# Interface mutations in a minibinder against a Eubacteriales carboxylate–amine ligase

The starting design is a 74-residue helical minibinder that lays its first and fourth helices across the strands and neighbouring loops of its target, a carboxylate–amine ligase from Eubacteriales. All structures and binding outcomes described here are computed, and none comes from an experiment.

Target sequence: MNKYILYRNGVYEENEDDGEGREAEELVAVEYGQALDDVLEDILRDIRDDLTSMDEYAKCGADAYGPIDEDYDNAPFNFMGVVIPPAAEKNILIDYTVEVEEQ

Starting binder sequence: MERKELYMAALRLAKIVVEAGGEINIEDLIEYLVNEPEGRELVKVLAGVEPTDEDVRKVARLAEPLYDFLRRIQ

Predicted starting complex, target first:
Amino acid sequence: MNKYILYRNGVYEENEDDGEGREAEELVAVEYGQALDDVLEDILRDIRDDLTSMDEYAKCGADAYGPIDEDYDNAPFNFMGVVIPPAAEKNILIDYTVEVEEQ
Amino acid sequence: MERKELYMAALRLAKIVVEAGGEINIEDLIEYLVNEPEGRELVKVLAGVEPTDEDVRKVARLAEPLYDFLRRIQ
Repeated sequence: MNKYILYRNGVYEENEDDGEGREAEELVAVEYGQALDDVLEDILRDIRDDLTSMDEYAKCGADAYGPIDEDYDNAPFNFMGVVIPPAAEKNILIDYTVEVEEQ
Repeated sequence: MERKELYMAALRLAKIVVEAGGEINIEDLIEYLVNEPEGRELVKVLAGVEPTDEDVRKVARLAEPLYDFLRRIQ
């Protein structure tokens, strides 16, 4: 049984190369399972919920993808969130990391 | 390549295909990126840094779901 710990790391705006996004590591969710595959859908949902829980993105399209390296065995795992406001000209990309603790 | 650069290159690539309005087949472009030397150069332009072969493959893998997402949100 493993503890999977989802963190949000950084926010990247498409049209701004200087890092105006937030770059604080924040705990988002914890999931428990035997392997990443067992919790993958839960993690993707947790990312989508995290994205839409923020007031500025609540009405935007949001999605999540990962693990980026397609490596299910070697933590930490990296995931990408994307938010696209319907009226905005820029996309928001958010970096997520999943750490693992054996229980 | 850092994850910021990887994500941004993939997004830019997906947007190119969306903006082409059906004139570019995303699957053909992805195959071009991973199989042709010119694909590395395109990824370098989009990312702003020199990619490895693995970086190019990662960009290609992320571009298709981003393209699908961009099309979905119209």

On binder helix 1, Arg3 and Tyr7 engage target Asp95, Met8 and Leu11 lie against target Glu14 and Leu93, and Lys15 forms a salt bridge with the same glutamate. On helix 4, Lys58, Arg61 and Arg72 pair with target Asp69, Glu70 and Asp63, respectively. Nonpolar side chains along that helix cover target Tyr65, Ile68, Met80, Val82 and Ile84. Each design below is made from the current lead, the best design up to that point, and is compared with it.

Design 1. Lys4→Arg, Arg61→Leu and Leu70→Phe together leave computed binding about level. On helix 1, Arg4 rests against target Tyr12 as the lysine does. On helix 4, Phe70 keeps the contact with target Ile84 and adds Asn91. Leu61 still touches target Glu70 but cannot form a salt bridge, and the bridge from binder Lys58 to target Asp69 also disappears. Either these charge pairs are dispensable or the other changes offset their loss. The starting design remains the current lead.

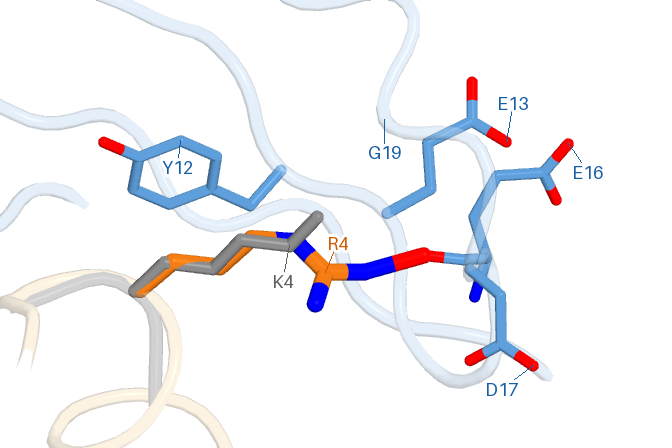
Lys4→Arg beside target Tyr12, Glu13, Glu16, Asp17 and Gly19, with the old side chain in gray, the new one in orange and target residues in blue. These views use one predicted model apiece and draw its polar contacts as dashes; the text follows the consensus of the predictions, so the two can differ.

Design 2. Leu6→Lys, in helix 1, gives a large predicted loss and is dropped. The leucine only grazes target Ile68, and the mutant cannot be placed reliably on the target. So slight a contact does not explain the result, though a charge here may disturb the binder's own hydrophobic packing.

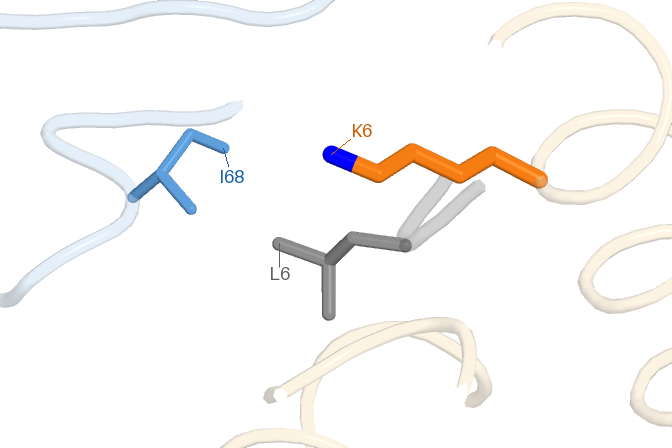
Leu6→Lys near target Ile68, with the variant laid onto the earlier design's pose.

Design 3. With Lys58→Glu in helix 4, computed binding goes down, so the lysine stays. Its salt bridge with target Asp69 gives way to a marginal contact between the glutamate and target Ile68. Because design 1 loses the same bridge at no net cost, part of the penalty probably comes from placing a negative charge beside an acidic loop.

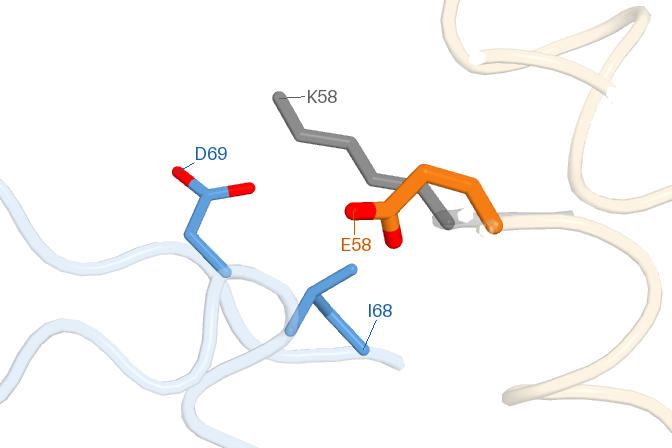
Lys58→Glu with target Ile68 and Asp69.

Design 4. Lys4→Tyr, Lys15→Glu and Phe69→Arg produce a large predicted loss, and none is kept. In the current lead, Lys4 touches target Tyr12, Lys15 pairs with target Glu14, and Phe69 covers target Gly61 to Asp63, Val82 and Ile84. The mutant has no dependable bound arrangement. Repulsion from target Glu14 and a charge on the nonpolar patch are plausible causes, but the mutations cannot be separated.

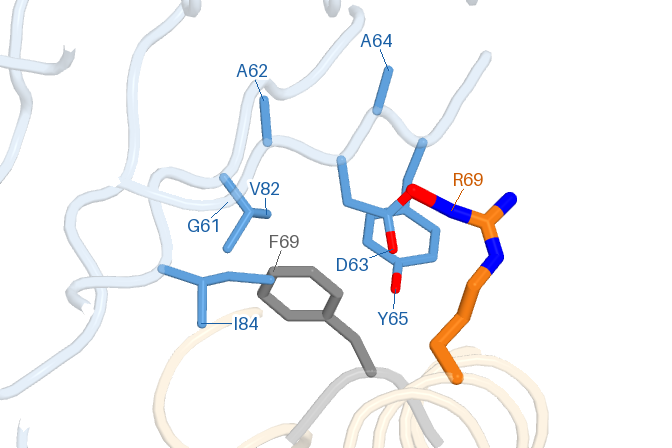
Phe69→Arg with target Gly61 through Tyr65, Val82 and Ile84.

Design 5. Pro65→Tyr, in helix 4, brings a predicted gain. The proline lies against the target's own Tyr65 and hydrogen-bonds to it through the backbone. The new tyrosine still touches that ring, extends onto target Asp63 and Met80, and hydrogen-bonds to Asp63 and the backbone of target Ala64. Binder Leu62 also gains contact with target Tyr65 and Met80. A ring tipped with a hydroxyl appears to suit this partly polar surface, and removing proline may also steady the helix. This design becomes the current lead.

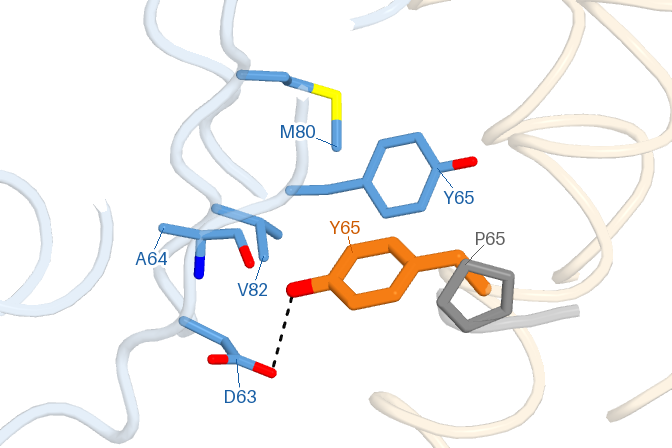
Binder Pro65→Tyr with target Asp63, Ala64, Tyr65, Met80 and Val82.

Design 6. When Glu5→Asp, Tyr32→Phe and Phe69→Leu are combined, computed binding goes up. Binder positions 5 and 32, in helices 1 and 2, make no lasting target contact before or after. Leu69 retains target Asp63, Val82 and Ile84 but gives up Ala62. Binder Lys15 gains a hydrogen bond to target Asn91, while binder Tyr65 loses its bond to target Ala64 and binder Arg72 its bridge to target Asp63. These contacts do not clearly explain the gain, and no single mutation can be credited. All three pass into the current lead.

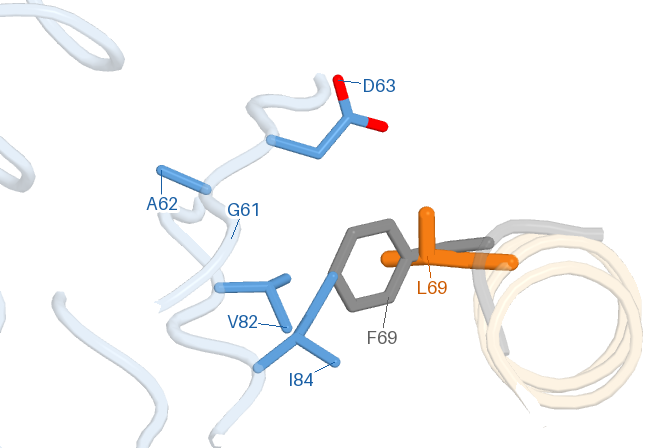
Phe69→Leu with target Gly61, Ala62, Asp63, Val82 and Ile84.

Design 7. Arg61→Pro lowers computed binding and is set aside. The arginine forms a salt bridge with target Glu70 and a hydrogen bond to the backbone of target Ile68, whereas proline merely brushes target Tyr65. The likely cost is the lost reach to this loop, perhaps with added strain from a proline within helix 4.

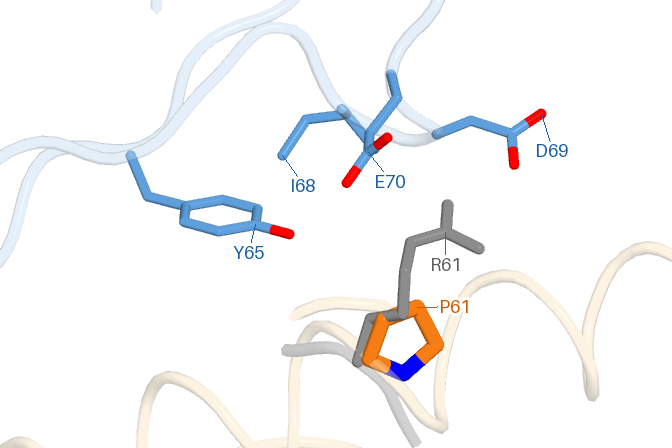
Arg61→Pro with target Tyr65, Ile68, Asp69 and Glu70.

Design 8. Glu27→Asp makes no appreciable difference to predicted binding. The position lies in binder helix 2, and neither side chain holds a contact with the target. A shorter side chain of the same charge, away from the interface, would be expected to matter little. The current lead keeps Glu27.

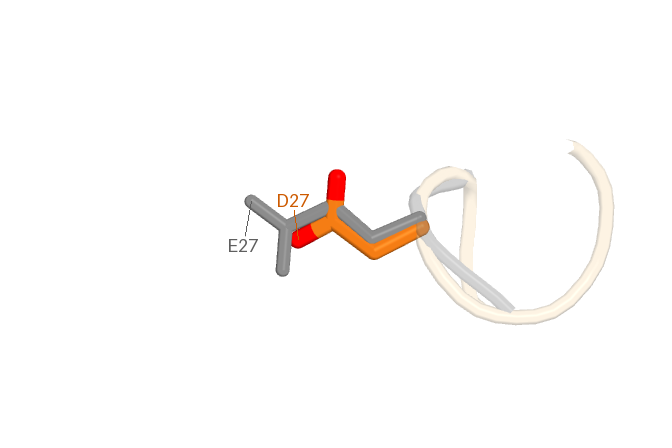
Glu27→Asp, with no target residue close enough to be drawn.

Design 9. Ile73→Leu, at the end of helix 4, yields a predicted gain. Isoleucine touches target Ile84 alone, while leucine spans Ile84 and Gly61. Binder Gln74 also settles against target Ile84, and binder Tyr7 and Met8 regain target Leu93, although the hydrogen bond from binder Lys15 to target Asn91 is lost. Leucine branches farther from the backbone and generally favors helices more than isoleucine, so both shape and helix stability may contribute. The mutation joins the current lead.

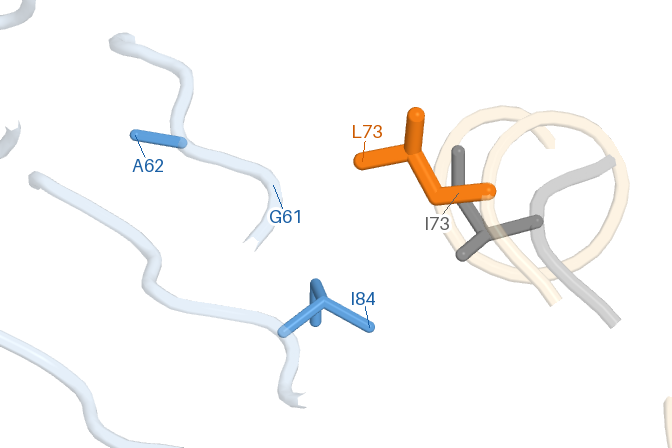
Ile73→Leu with target Gly61, Ala62 and Ile84.

Design 10. After Arg3→Gly, near the start of helix 1, computed binding falls sharply. Arginine lies along target Asn78 and Asp95, with a hydrogen bond to the first and a salt bridge to the second. Glycine keeps none of this and may also loosen the helix. The result suggests that Arg3 anchors this end of the binder, and the arginine is retained.

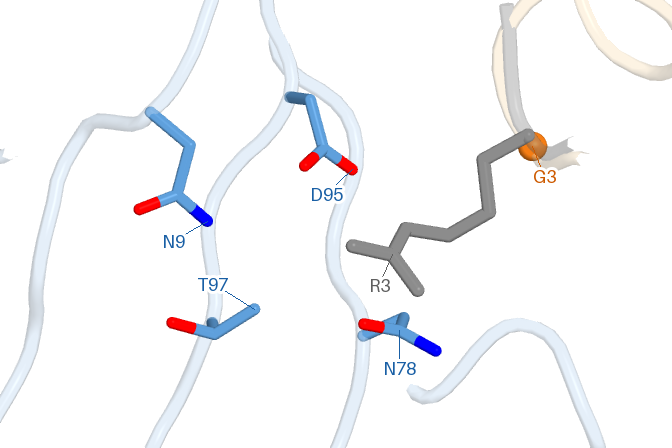
Arg3→Gly with target Asn9, Asn78, Asp95 and Thr97.

Design 11. Lys4→Pro causes a large predicted loss and is not adopted. Proline still touches target Tyr12 but lacks the lysine's contact with target Gly19, including a hydrogen bond to its backbone. Neighbouring binder Arg3 loses its hydrogen bond to target Asn78 and its close fit against Asn78 and Asp95, while binder Met1 moves onto target Tyr12 and Asp95. Since arginine at position 4 is tolerated in design 1, proline probably does its harm by distorting the start of the helix.

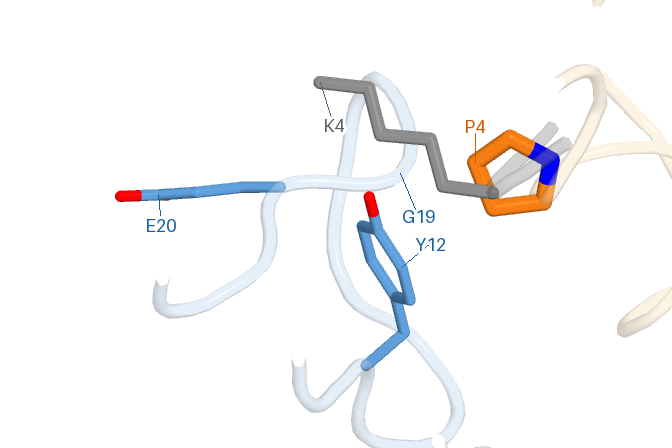
Lys4→Pro with target Tyr12, Gly19 and Glu20.

Design 12. With Arg12→Lys in helix 1, computed binding is essentially unchanged. The arginine hydrogen-bonds to target Asn15, in a loop, and the lysine finds no steady partner. That bond therefore seems to contribute little, as is common for polar contacts that compete with water. The current lead stands.

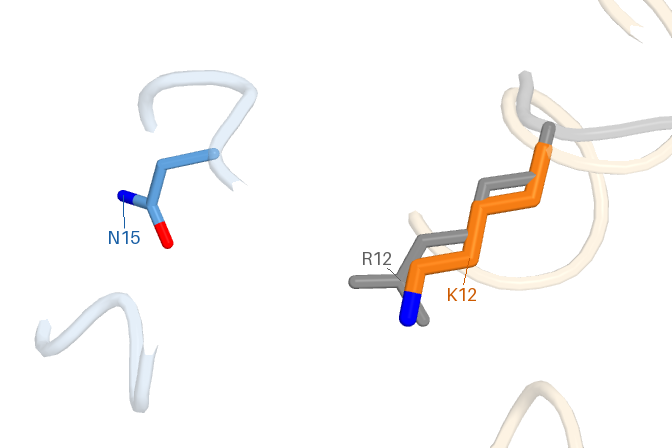
Arg12→Lys with target Asn15.

Design 13. Met8→Arg, Arg12→Tyr and Leu73→Phe result in a predicted loss and are discarded. Binder Met8 rests on target Glu14 and Leu93, whereas Arg8 only skims target Glu16 and Asp18. The binder's new Tyr12 loses the bond to target Asn15. Phe73 keeps target Gly61 and Ile84, but binder Gln74 leaves Ile84. Lost packing at position 8 is a plausible cause, although the two new rings may share responsibility.

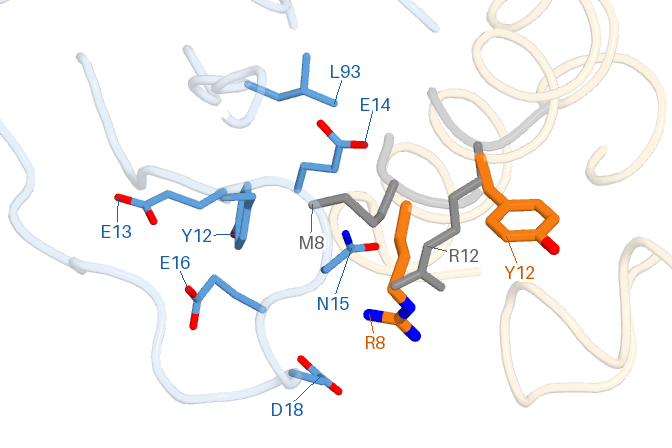
Binder Met8→Arg and Arg12→Tyr with target Tyr12 through Glu16, Asp18 and Leu93.

Design 14. Leu66→Ile, in helix 4, gives neither a clear predicted gain nor a loss. Leucine touches target Met80 and Val82, and isoleucine only Met80. Meanwhile, binder Tyr65 recovers its hydrogen bond to the backbone of target Ala64. These small changes may cancel, and the current lead keeps Leu66.

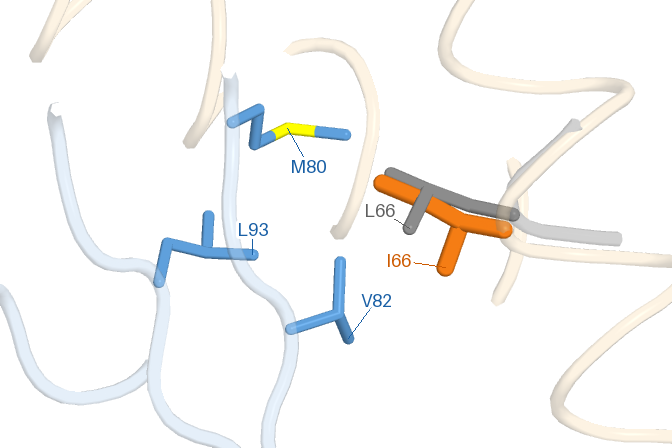
Leu66→Ile with target Met80, Val82 and Leu93.

Design 15. Arg3→Lys, Lys15→Asp and Gln74→His send computed binding down steeply, and none is carried forward. Lys3 preserves the arginine's types of contact with target Asn78 and Asp95. Asp15 replaces a salt bridge to target Glu14 with a nearby like charge. At the binder's tail, His74 loses target Ile84, and binder Met8 also leaves target Leu93. Repulsion at position 15 would fit both this result and design 4, but neither tests it alone.

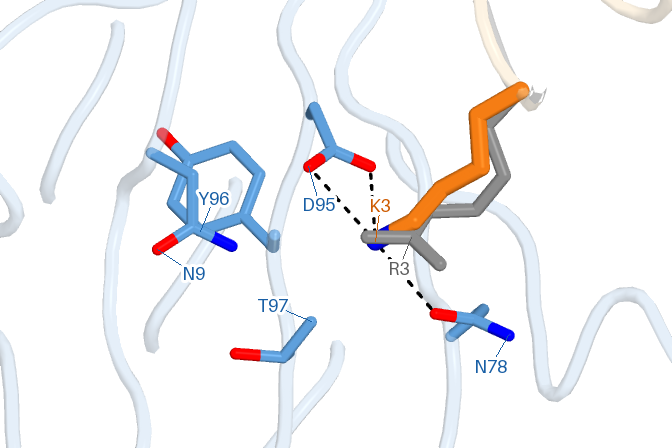
Arg3→Lys with target Asn9, Asn78, Asp95, Tyr96 and Thr97.

Design 16. The combination of Arg3→Gln, Tyr65→Ile and Leu69→His gives a predicted loss, leaving the current lead in place. Gln3 hydrogen-bonds to target Asp95 but loses the salt bridge and the contact with target Asn78. Ile65 lies against target Tyr65, Ile68 and Met80, with no hydroxyl to offer target Asp63. His69 keeps target Val82 and Ile84 and adds hydrogen bonds to target Tyr65 and the Gly61 backbone. Binder Tyr7 and Lys58 also lose their links to target Phe79 and Asp69, respectively. The new interactions apparently fail to replace the old, though each mutation's share is unresolved.

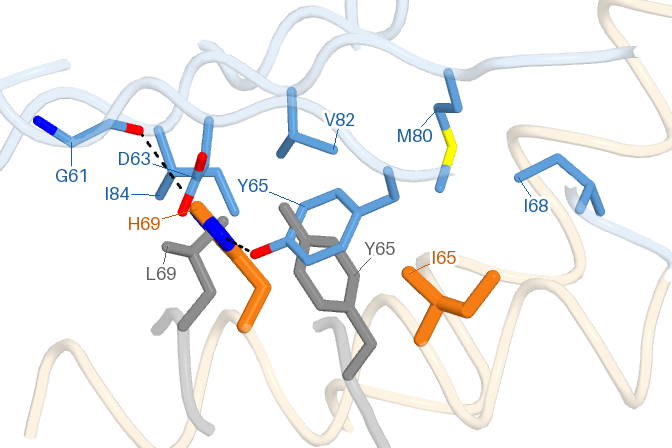
Binder Tyr65→Ile and Leu69→His with target Gly61, Asp63, Tyr65, Ile68, Met80, Val82 and Ile84.

Design 17. Arg61→Asn leads to a large predicted loss and is rejected. Arginine lies along target Glu70 and pairs with its charge, while the shorter asparagine scarcely reaches target Glu70 or Tyr65. Binder Gln74 also loses target Ile84. Leucine, which maintains contact with Glu70, is tolerated alongside other mutations in design 1, so reach and helix preference may matter more here than charge. The contacts do not explain why the drop is larger than with proline.

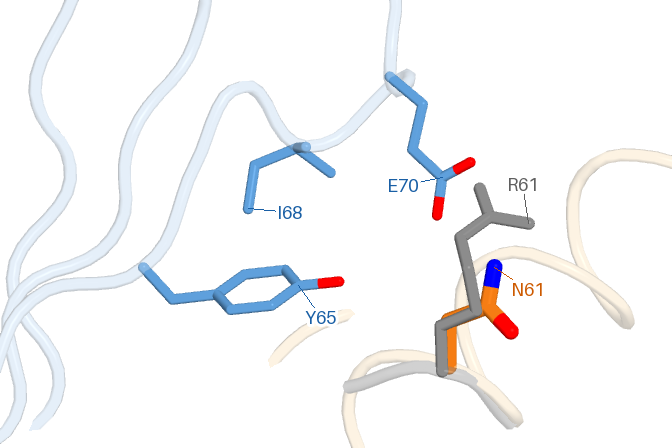
Arg61→Asn with target Tyr65, Ile68 and Glu70.

The best design overall is design 9, with a large predicted gain over the start and a confidently modelled interface. It carries Glu5→Asp, Tyr32→Phe, Pro65→Tyr, Phe69→Leu and Ile73→Leu.

Final binder sequence: MERKDLYMAALRLAKIVVEAGGEINIEDLIEFLVNEPEGRELVKVLAGVEPTDEDVRKVARLAEYLYDLLRRLQ

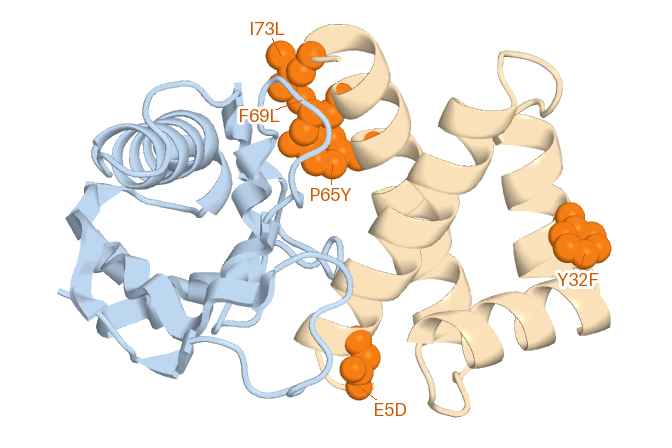
The whole final complex, with the target in pale blue, the binder in pale orange and the side chains that differ from the start as orange spheres.

Against this target, the predictions favor a nonpolar binding face bordered by positive side chains. On helix 4, they favor tyrosine at position 65, where it can both lie against target Tyr65 and Met80 and hydrogen-bond to target Asp63. Leucines at binder positions 62, 66, 69, 70 and 73 cover the strip formed by target Ile68, Met80, Val82 and Ile84. Leucine is preferred to isoleucine at 73, either serves at 66, and Leu69 is supported only as part of a combination.

On helix 1, the predictions favor Arg3 against target Asn78 and Asp95. Binder Tyr7 and Leu11 sit in the modelled interface but are never varied, and the support for Met8 and a positive residue at 15 comes from combined mutations. Facing the target's Asp69–Glu70 loop, the favored choices are lysine at 58 and a side chain at 61 long enough to reach Glu70.

The predictions disfavor acidic residues facing the target's carboxylates, at binder position 58 and probably at 15. They also argue against proline at 4 or 61, glycine at 3, asparagine at 61, and lysine in place of Leu6, even though that leucine hardly meets the target.